# Mutational series of a minibinder against a bacterial Mth938-like domain-containing protein

Target, a bacterial Mth938-like domain-containing protein: MILSEDHSDATYQIQSVSAQAIKINNKTYSHSLIISPEKLIPDWHPTSLDTLTDEDLLLFLAFNTDIILLGTGARSIIPPTKKLACLLEKQFHIECMNTAAACRTYTLLISEGRKVVAGLII

Starting minibinder, 91 residues: MKTNEKIKKILEKIFKMLKGLLGVDNYYDAAFLFAASNWADEAIEDVEDSKGPFEALREYNEERAKETKNPEIKKVLKKVVKLYDEIEALQ

A model of the two together, with the target as the first chain:
């Protein structure tokens, strides 16, 4: 099966960000998403921090990293610790910031070859 | 207004102190420092509303001061916590 042997060395890179859209590898996404260098989930359910559920957060288990950047939208928001409990109990390190800041931080960390995943709410 | 000017100057100091720590090798600390510095920078824009999330930002930095294993970062974060206390006192 050719699908298991692809050119997966391509890194998912964020090229630009606005309040309504994120450009990744020449494609524009207008919905919340989860991004890592190896994997992209382009239709992530939350539209704001208020709509974020445990099921949304548990998608991060599929990524091979314990550092999570959470882009909270146009403004930085610190969620109550209880909202993130399902990941904190699993020893994840979660850093919250506005989505544009999360995109910049993601870009810097991957340029250094580090494992990172970002959940970006838009 | 003079109170809002004082708060802005304190936030600018917090921002500079956190940015001065960037370049640390520990990626957990680096991710925090990017987040915390962006929060301080964003809060400068919110001062005119007098509704910045300063108590939450204080707690955020204080919890990290307890967790970090880097003594230089811990020392700076304790000062940042006191600076947020000063902002709270002005409100």
């Amino acid at each position: 099966m050719i699908l298991s042997e692809d050119h997966s060395d391509a890194t998912y890179q964020i090229q630009s960000v606005s309040a309504q859209a994120i450009k990744i590898n020449n494609k524009t996404y207008s919905h919340s998403l989860i991004i890592s260098p190896e994997k992209l989930i382009p239709d992530w359910h939350p539209t704001s921090l208020d709509t974020l559920t445990d099921e949304d957060l548990l998608l991060f288990l599929a990524f091979n990293t314990d550092i999570i950047l959470l882009g909270t939208g146009a403004r930085s928001i610190i969620p109550p610790t209880k909202k993130l409990a399902c990941l904190l109990e699993k020893q994840f390190h979660i850093e919250c910031m506005n989505t544009a800041a999360a995109c910049r931080t993601y870009t810097l960390l991957i340029s250094e070859g580090r494992k990172v995943v970002a959940g970006l709410i838009i | 207004m003079k109170t809002n000017e004082k708060i802005k100057k304190i936030l600018e100091k917090i921002f500079k102190m956190l940015k001065g720590l960037l370049g640390v090798d520990n990626y957990y600390d680096a991710a925090f420092l990017f987040a915390a510095s962006n929060w301080a920078d964003e809060a400068i824009e919110d001062v005119e509303d007098s509704k910045g999330p300063f108590e939450a930002l204080r707690e955020y930095n204080e919890e990290r001061a307890k967790e970090t294993k880097n003594p230089e970062i811990k020392k700076v974060l304790k000062k940042v916590v006191k600076l947020y206390d000063e902002i709270e006192a002005l409100q």

The target site comprised strand residues (including Ile67, His93 and Glu95 to Met97), a helical face (Ala101, Arg104, Thr105, Leu108, Leu109 and Glu112) and loops carrying Asp66, Ala74 to Ile78, Asn98 and Arg114 to Val116. Nothing was measured in the laboratory: every structure and every outcome was computed.

Each mutant was made from, and compared with, the best design so far, termed the baseline. All mutations were in the binder. The first baseline was the starting design, which could not be placed reliably on the target.

(1) After W39F, in binder helix 2, the predicted affinity was about the same. Phe39 was modelled against target Ser76, Ile77 and Ile78, but the starting design offered no dependable contacts for comparison. The baseline was retained.

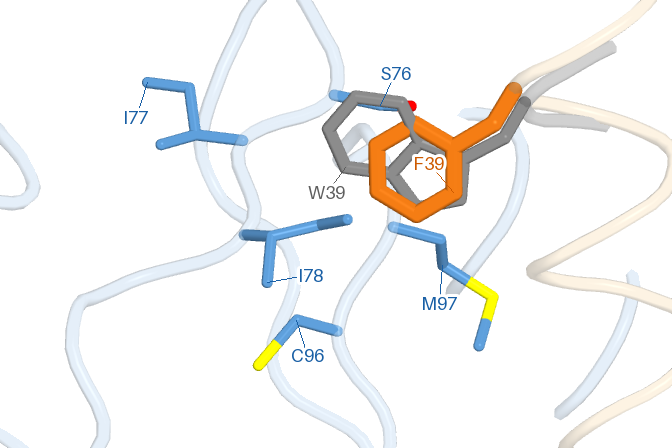
W39F near target Ser76 to Ile78, Cys96 and Met97, with the old side chain in gray, the new one in orange and target residues in blue. The close-ups each come from a single predicted structure, whose polar contacts are dashed; the text follows the consensus of the predictions, so the two can differ.

(2) For the F32K mutant, the predicted affinity declined. A flexible cation replaced an aromatic ring in helix 2, but neither design had a reliable binding mode, so contacts could not explain the loss. Phe32 was kept.

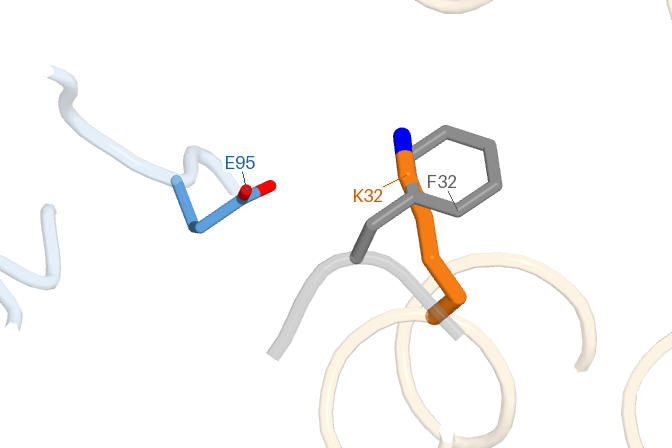
F32K beside target Glu95.

(3) With D25Y, the binder was predicted to bind more loosely. The mutation exchanged a small acidic loop residue for a bulky aromatic one. The position on the target remained uncertain, and Asp25 was kept.

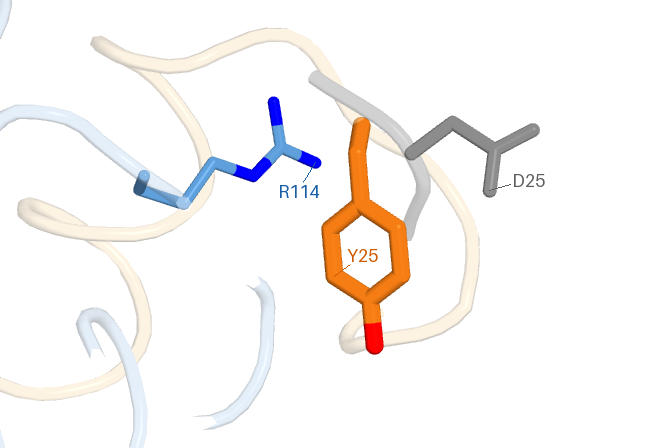
D25Y beside target Arg114.

(4) After A31N and F34L together, the computed affinity was lower. Helix 2 gained a polar amide and lost an aromatic ring, still without settling on the target. The two effects could not be separated, and neither mutation was carried forward.

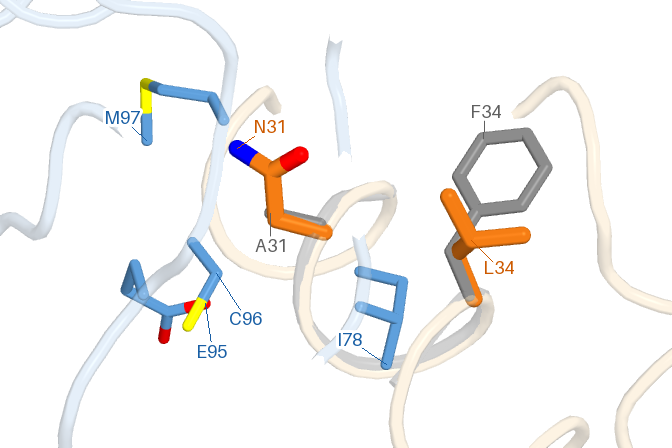
A31N and F34L near target Ile78 and Glu95 to Met97, with the old binder superimposed on the new pose.

(5) For the E42Y mutant, the expected affinity declined. A phenol replaced a carboxylate in helix 2, and with no trustworthy complex before or after, the cause stayed unresolved. The starting design remained the baseline.

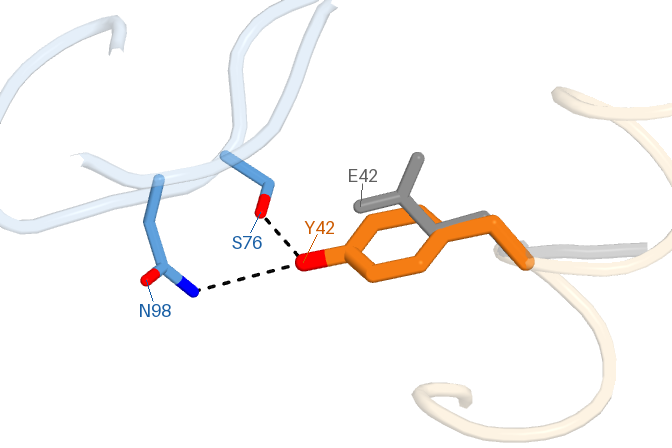
E42Y near target Ser76 and Asn98, with the old binder superimposed on the new pose.

(6) With A30K, the binder was predicted to bind far more tightly. A well-defined complex emerged, in which Lys30 on helix 2 lay against target Leu109 and formed a salt bridge with target Glu112. Lysine probably suited this spot because its methylene groups could cover the leucine while its charged tip reached the glutamate, both beyond the reach of alanine. This mutant became the baseline.

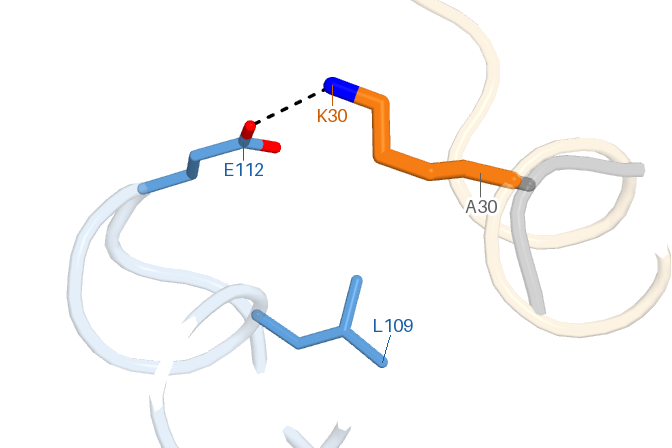
A30K with target Leu109 and Glu112.

(7) After Y60I, in helix 3, the predicted affinity was essentially unchanged. Tyr60 had hydrogen-bonded to target Glu95, whereas Ile60 rested on target Ile78. Binder Phe32 gained contact with Glu95, and binder Trp39 lost target Ser76 and Ile77. These exchanges appeared to cancel, and the mutation was not adopted.

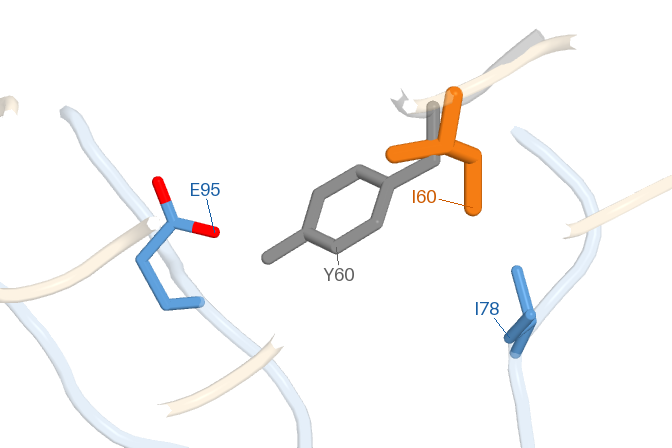
Y60I with target Ile78 and Glu95.

(8) For the Y28W mutant, the predicted affinity declined sharply. Tyr28, in helix 2, had contacted target Asp66, Ile67 and His93 and hydrogen-bonded to Asp66. Trp28 kept those neighbours but lost the bond, and binder Asp25 lost its backbone hydrogen bond to target Arg114, although binder Tyr27 gained contact with Asp66. The larger indole presumably could not reproduce the polar geometry of tyrosine. Tyr28 was kept.

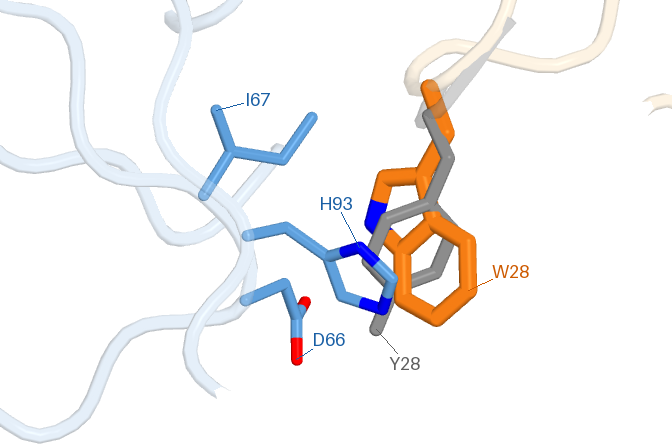
Y28W with target Asp66, Ile67 and His93.

(9) With Y28T, the binder was expected to bind more loosely. The short threonine reached only target His93, giving up Asp66 and Ile67, while binder Ala31 picked up contact with Ile67. Both replacements suggested that position 28 needed a ring for reach and a hydroxyl at its tip. The baseline stood.

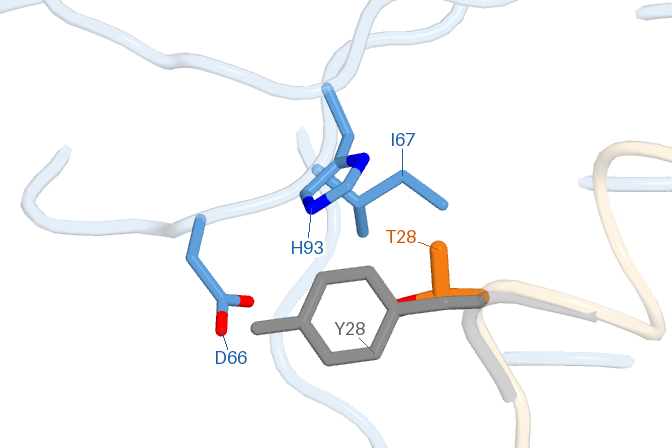
Y28T with target Asp66, Ile67 and His93.

(10) After P53R and Y60R, both in helix 3, the predicted affinity was much higher. Arg60 replaced the tyrosine's hydrogen bond to target Glu95 with a salt bridge and also lay along target Ile78. Arg53 only grazed target Ser76, where Pro53 had made no lasting contact. Binder Asp49 took over the salt bridge to target Arg75 from binder Glu42, and binder Phe32 and Trp39 changed contacts as they had with Y60I. The contacts pointed to Arg60, but removing a helical proline may also have mattered. Both mutations entered the baseline.

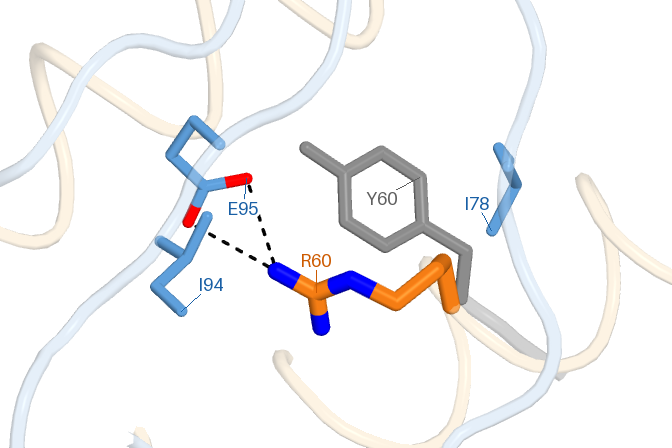
Y60R with target Ile78, Ile94 and Glu95.

(11) For the double mutant Y27D and A35I, in helix 2, the computed affinity fell steeply, and the binder no longer had a reliable placement. Tyr27 had covered target Ile67, Leu109, Arg114 and Lys115, while Ala35 had just brushed target Glu95 to Met97. A charge on a hydrophobic patch, crowding by isoleucine, or both could have been responsible. Neither mutation was kept.

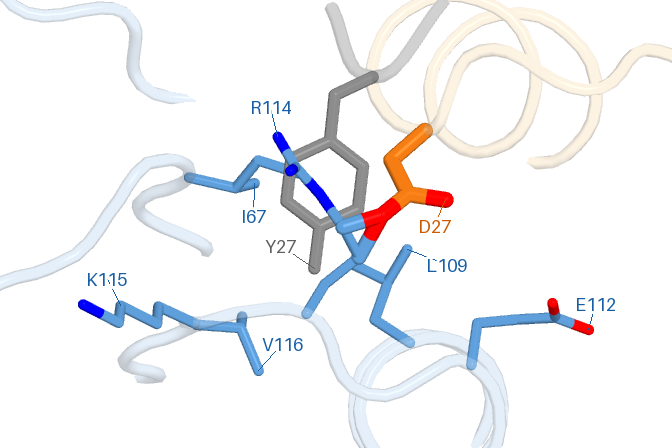
Y27D with target Ile67, Leu109, Glu112 and Arg114 to Val116.

(12) With D25W, the binder was predicted to bind far more loosely. The backbone hydrogen bond to target Arg114 survived, but binder Tyr28 lost its bond and packing with target Asp66, and binder Lys30 left target Leu109. A new salt bridge from binder Arg64 to target Glu95 did not compensate. Bulk in the loop may have displaced the start of helix 2. Asp25 was kept.

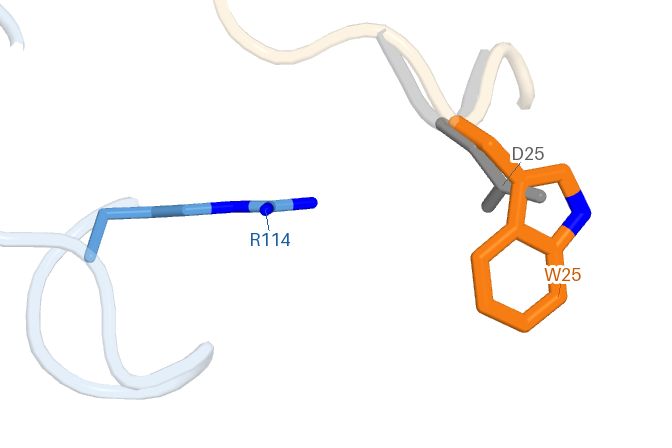
D25W beside target Arg114.

(13) After W39F, now on the current baseline, the predicted affinity was again about the same. Trp39 had touched target Ile78 and hydrogen-bonded to the backbone of target Cys96. Phe39 lacked that donor but spread across target Ser76, Ile77 and Ile78, apparently an even trade. Trp39 was retained.

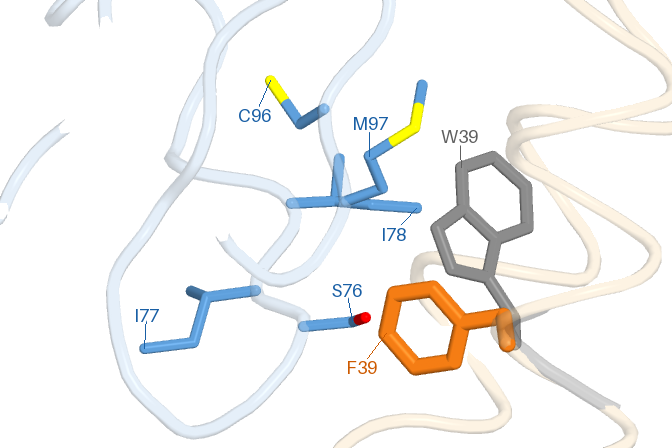
W39F with target Ser76 to Ile78, Cys96 and Met97.

(14) For the D25A mutant, the modelled affinity declined. The backbone bond to target Arg114 disappeared, as did the bond from binder Tyr28 to target Asp66 and the contact of binder Lys30 with target Leu109. Binder Tyr27, Ala35 and Arg64 gained contacts, which did not offset this. Since alanine is small, bulk alone could not explain the sensitivity of this loop position. The mutation was dropped.

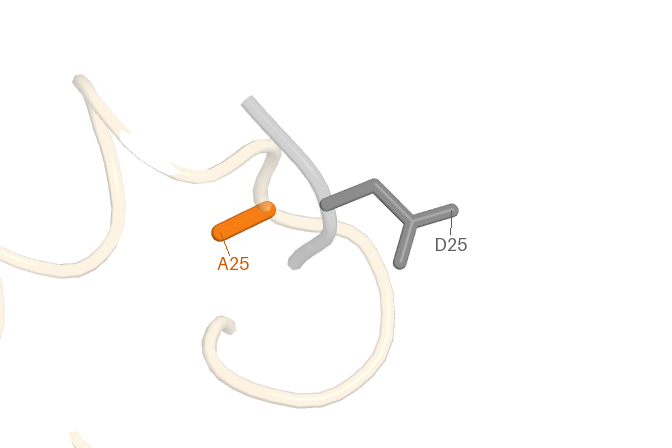
D25A, with the old binder superimposed on the new pose and no target residue near enough to be drawn.

(15) With R60N, the binder was predicted to bind much more loosely. Asn60 still touched target Ile78 but lost the salt bridge to target Glu95, which paired with binder Arg64 instead. This single mutation isolated position 60 and suggested that a short neutral amide could not replace a long cation there. Arg60 was kept.

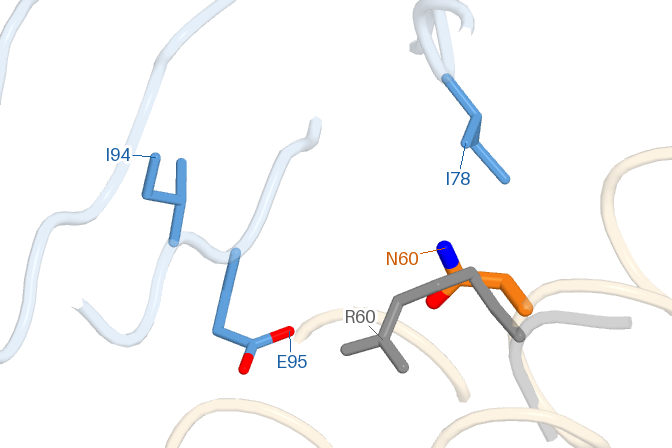
R60N with target Ile78, Ile94 and Glu95.

(16) After Y27L, the predicted affinity was higher. Leu27 kept contact with target Ile67, Leu109 and Arg114, while giving up the tyrosine's contact with target Lys115 and its hydrogen bond to that residue's backbone. Hydrophobic fit therefore seemed to matter more here than the polar bond, with leucine perhaps sitting more comfortably among the aliphatic side chains. This mutant became the baseline.

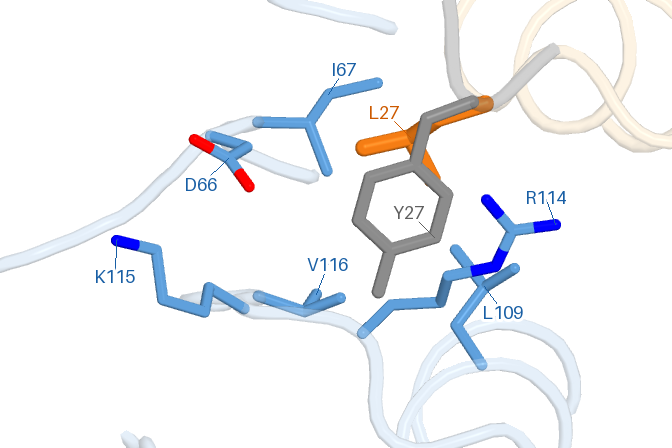
Y27L with target Asp66, Ile67, Leu109 and Arg114 to Val116.

(17) For the double mutant D25G and F34Y, the computed affinity held steady. Gly25 lost the backbone hydrogen bond and salt bridge that Asp25 made with target Arg114 in this baseline, and binder Lys30 left target Leu109. Tyr34 lay on target Thr105 and Leu108, as Phe34 had. Glycine, like aspartate, readily adopts turn conformations and may have preserved a loop shape that alanine and the aromatics disfavoured, although compensation by Tyr34 could not be excluded. Neither mutation was adopted.

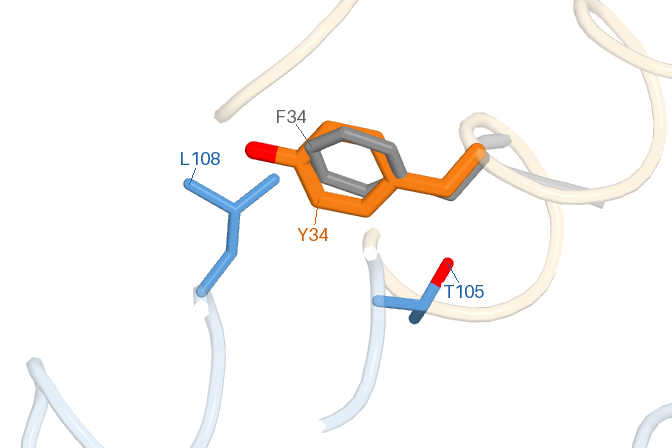
F34Y with target Thr105 and Leu108.

(18) With L57W, in helix 3, the binder was predicted to bind more tightly. Both side chains contacted target Ile78, but the broad indole probably covered it more fully. Binder Asp49 and Arg53 also came to lie against target Arg75, while binder Asn38 lost a hydrogen bond to target Asn98, so a small repositioning may have contributed. L57W was carried forward.

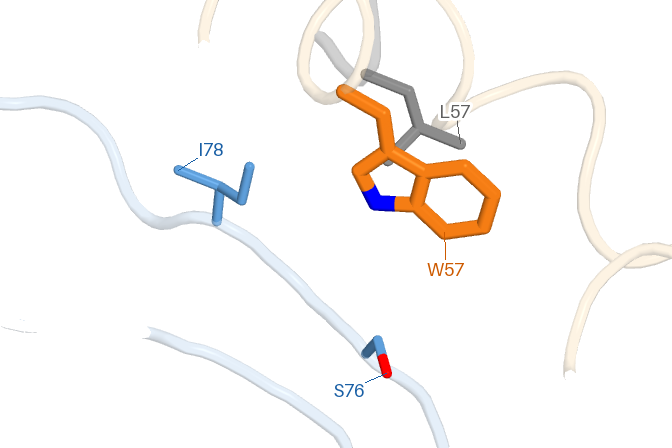
L57W with target Ser76 and Ile78.

(19) After R60K, the predicted affinity was about the same. Lys60 kept the contact with target Ile78 but showed no salt bridge to target Glu95. Set against R60N, this suggested that a long, positively charged side chain near Glu95 mattered more than one particular ion pair. Arg60 was retained.

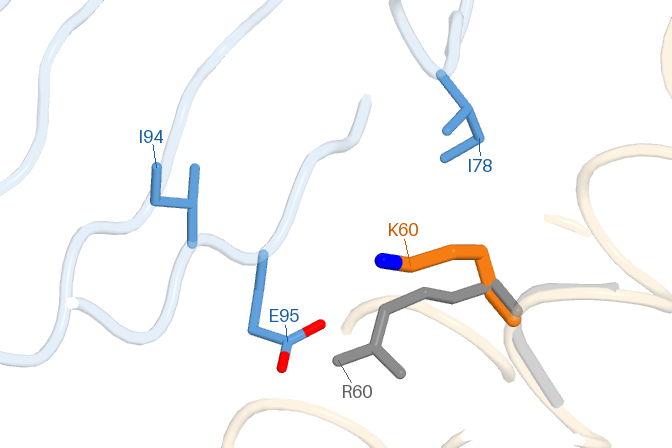
R60K with target Ile78, Ile94 and Glu95.

The best design overall carried Y27L, A30K, P53R, L57W and Y60R. Its interface was modelled with confidence, and it was predicted to bind far better than the starting design.

Final sequence: MKTNEKIKKILEKIFKMLKGLLGVDNLYDKAFLFAASNWADEAIEDVEDSKGRFEAWRERNEERAKETKNPEIKKVLKKVVKLYDEIEALQ

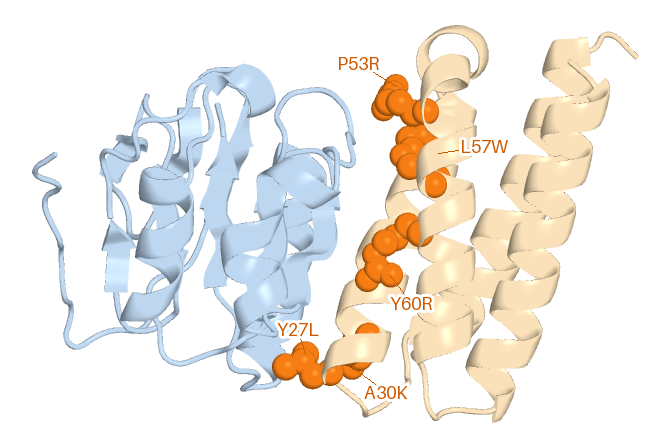
The final complex, with the target in pale blue, the binder in pale orange and side chains that differ from the start as orange spheres.

Taken together, the predictions favoured a binder that combined hydrophobic packing with long cations facing the target's glutamates. Lysine at binder position 30 suited target Leu109 and Glu112, and arginine or lysine at position 60 suited the region of target Ile78 and Glu95. They also favoured leucine at 27 against target Ile67 and Leu109, tyrosine at 28 to bond with target Asp66, and tryptophan at 57 over Ile78. Position 39 accepted either tryptophan or phenylalanine. Aspartate was the best-supported choice at loop position 25, with glycine tolerated alongside F34Y.

Other contacts in the final model were less directly tested. Binder Phe32 lay on target Glu95, binder Phe34 on target Thr105 and Leu108, and binder Ala35 on target Met97. Polar links ran from binder Asn38 to target Arg104, from binder Glu42 to target Ser76 and Asn98, and from binder Asp49 to target Arg75. Binder Arg53 bonded to the Ser76 backbone despite the like charge of nearby Arg75, but was never varied alone.

The predictions disfavoured asparagine at binder position 60, tryptophan or threonine at 28, and alanine or large aromatics at 25. They also weighed against F32K, E42Y and two pairs, A31N with F34L and Y27D with A35I, although none of these mutants gave a reliable complex to show why.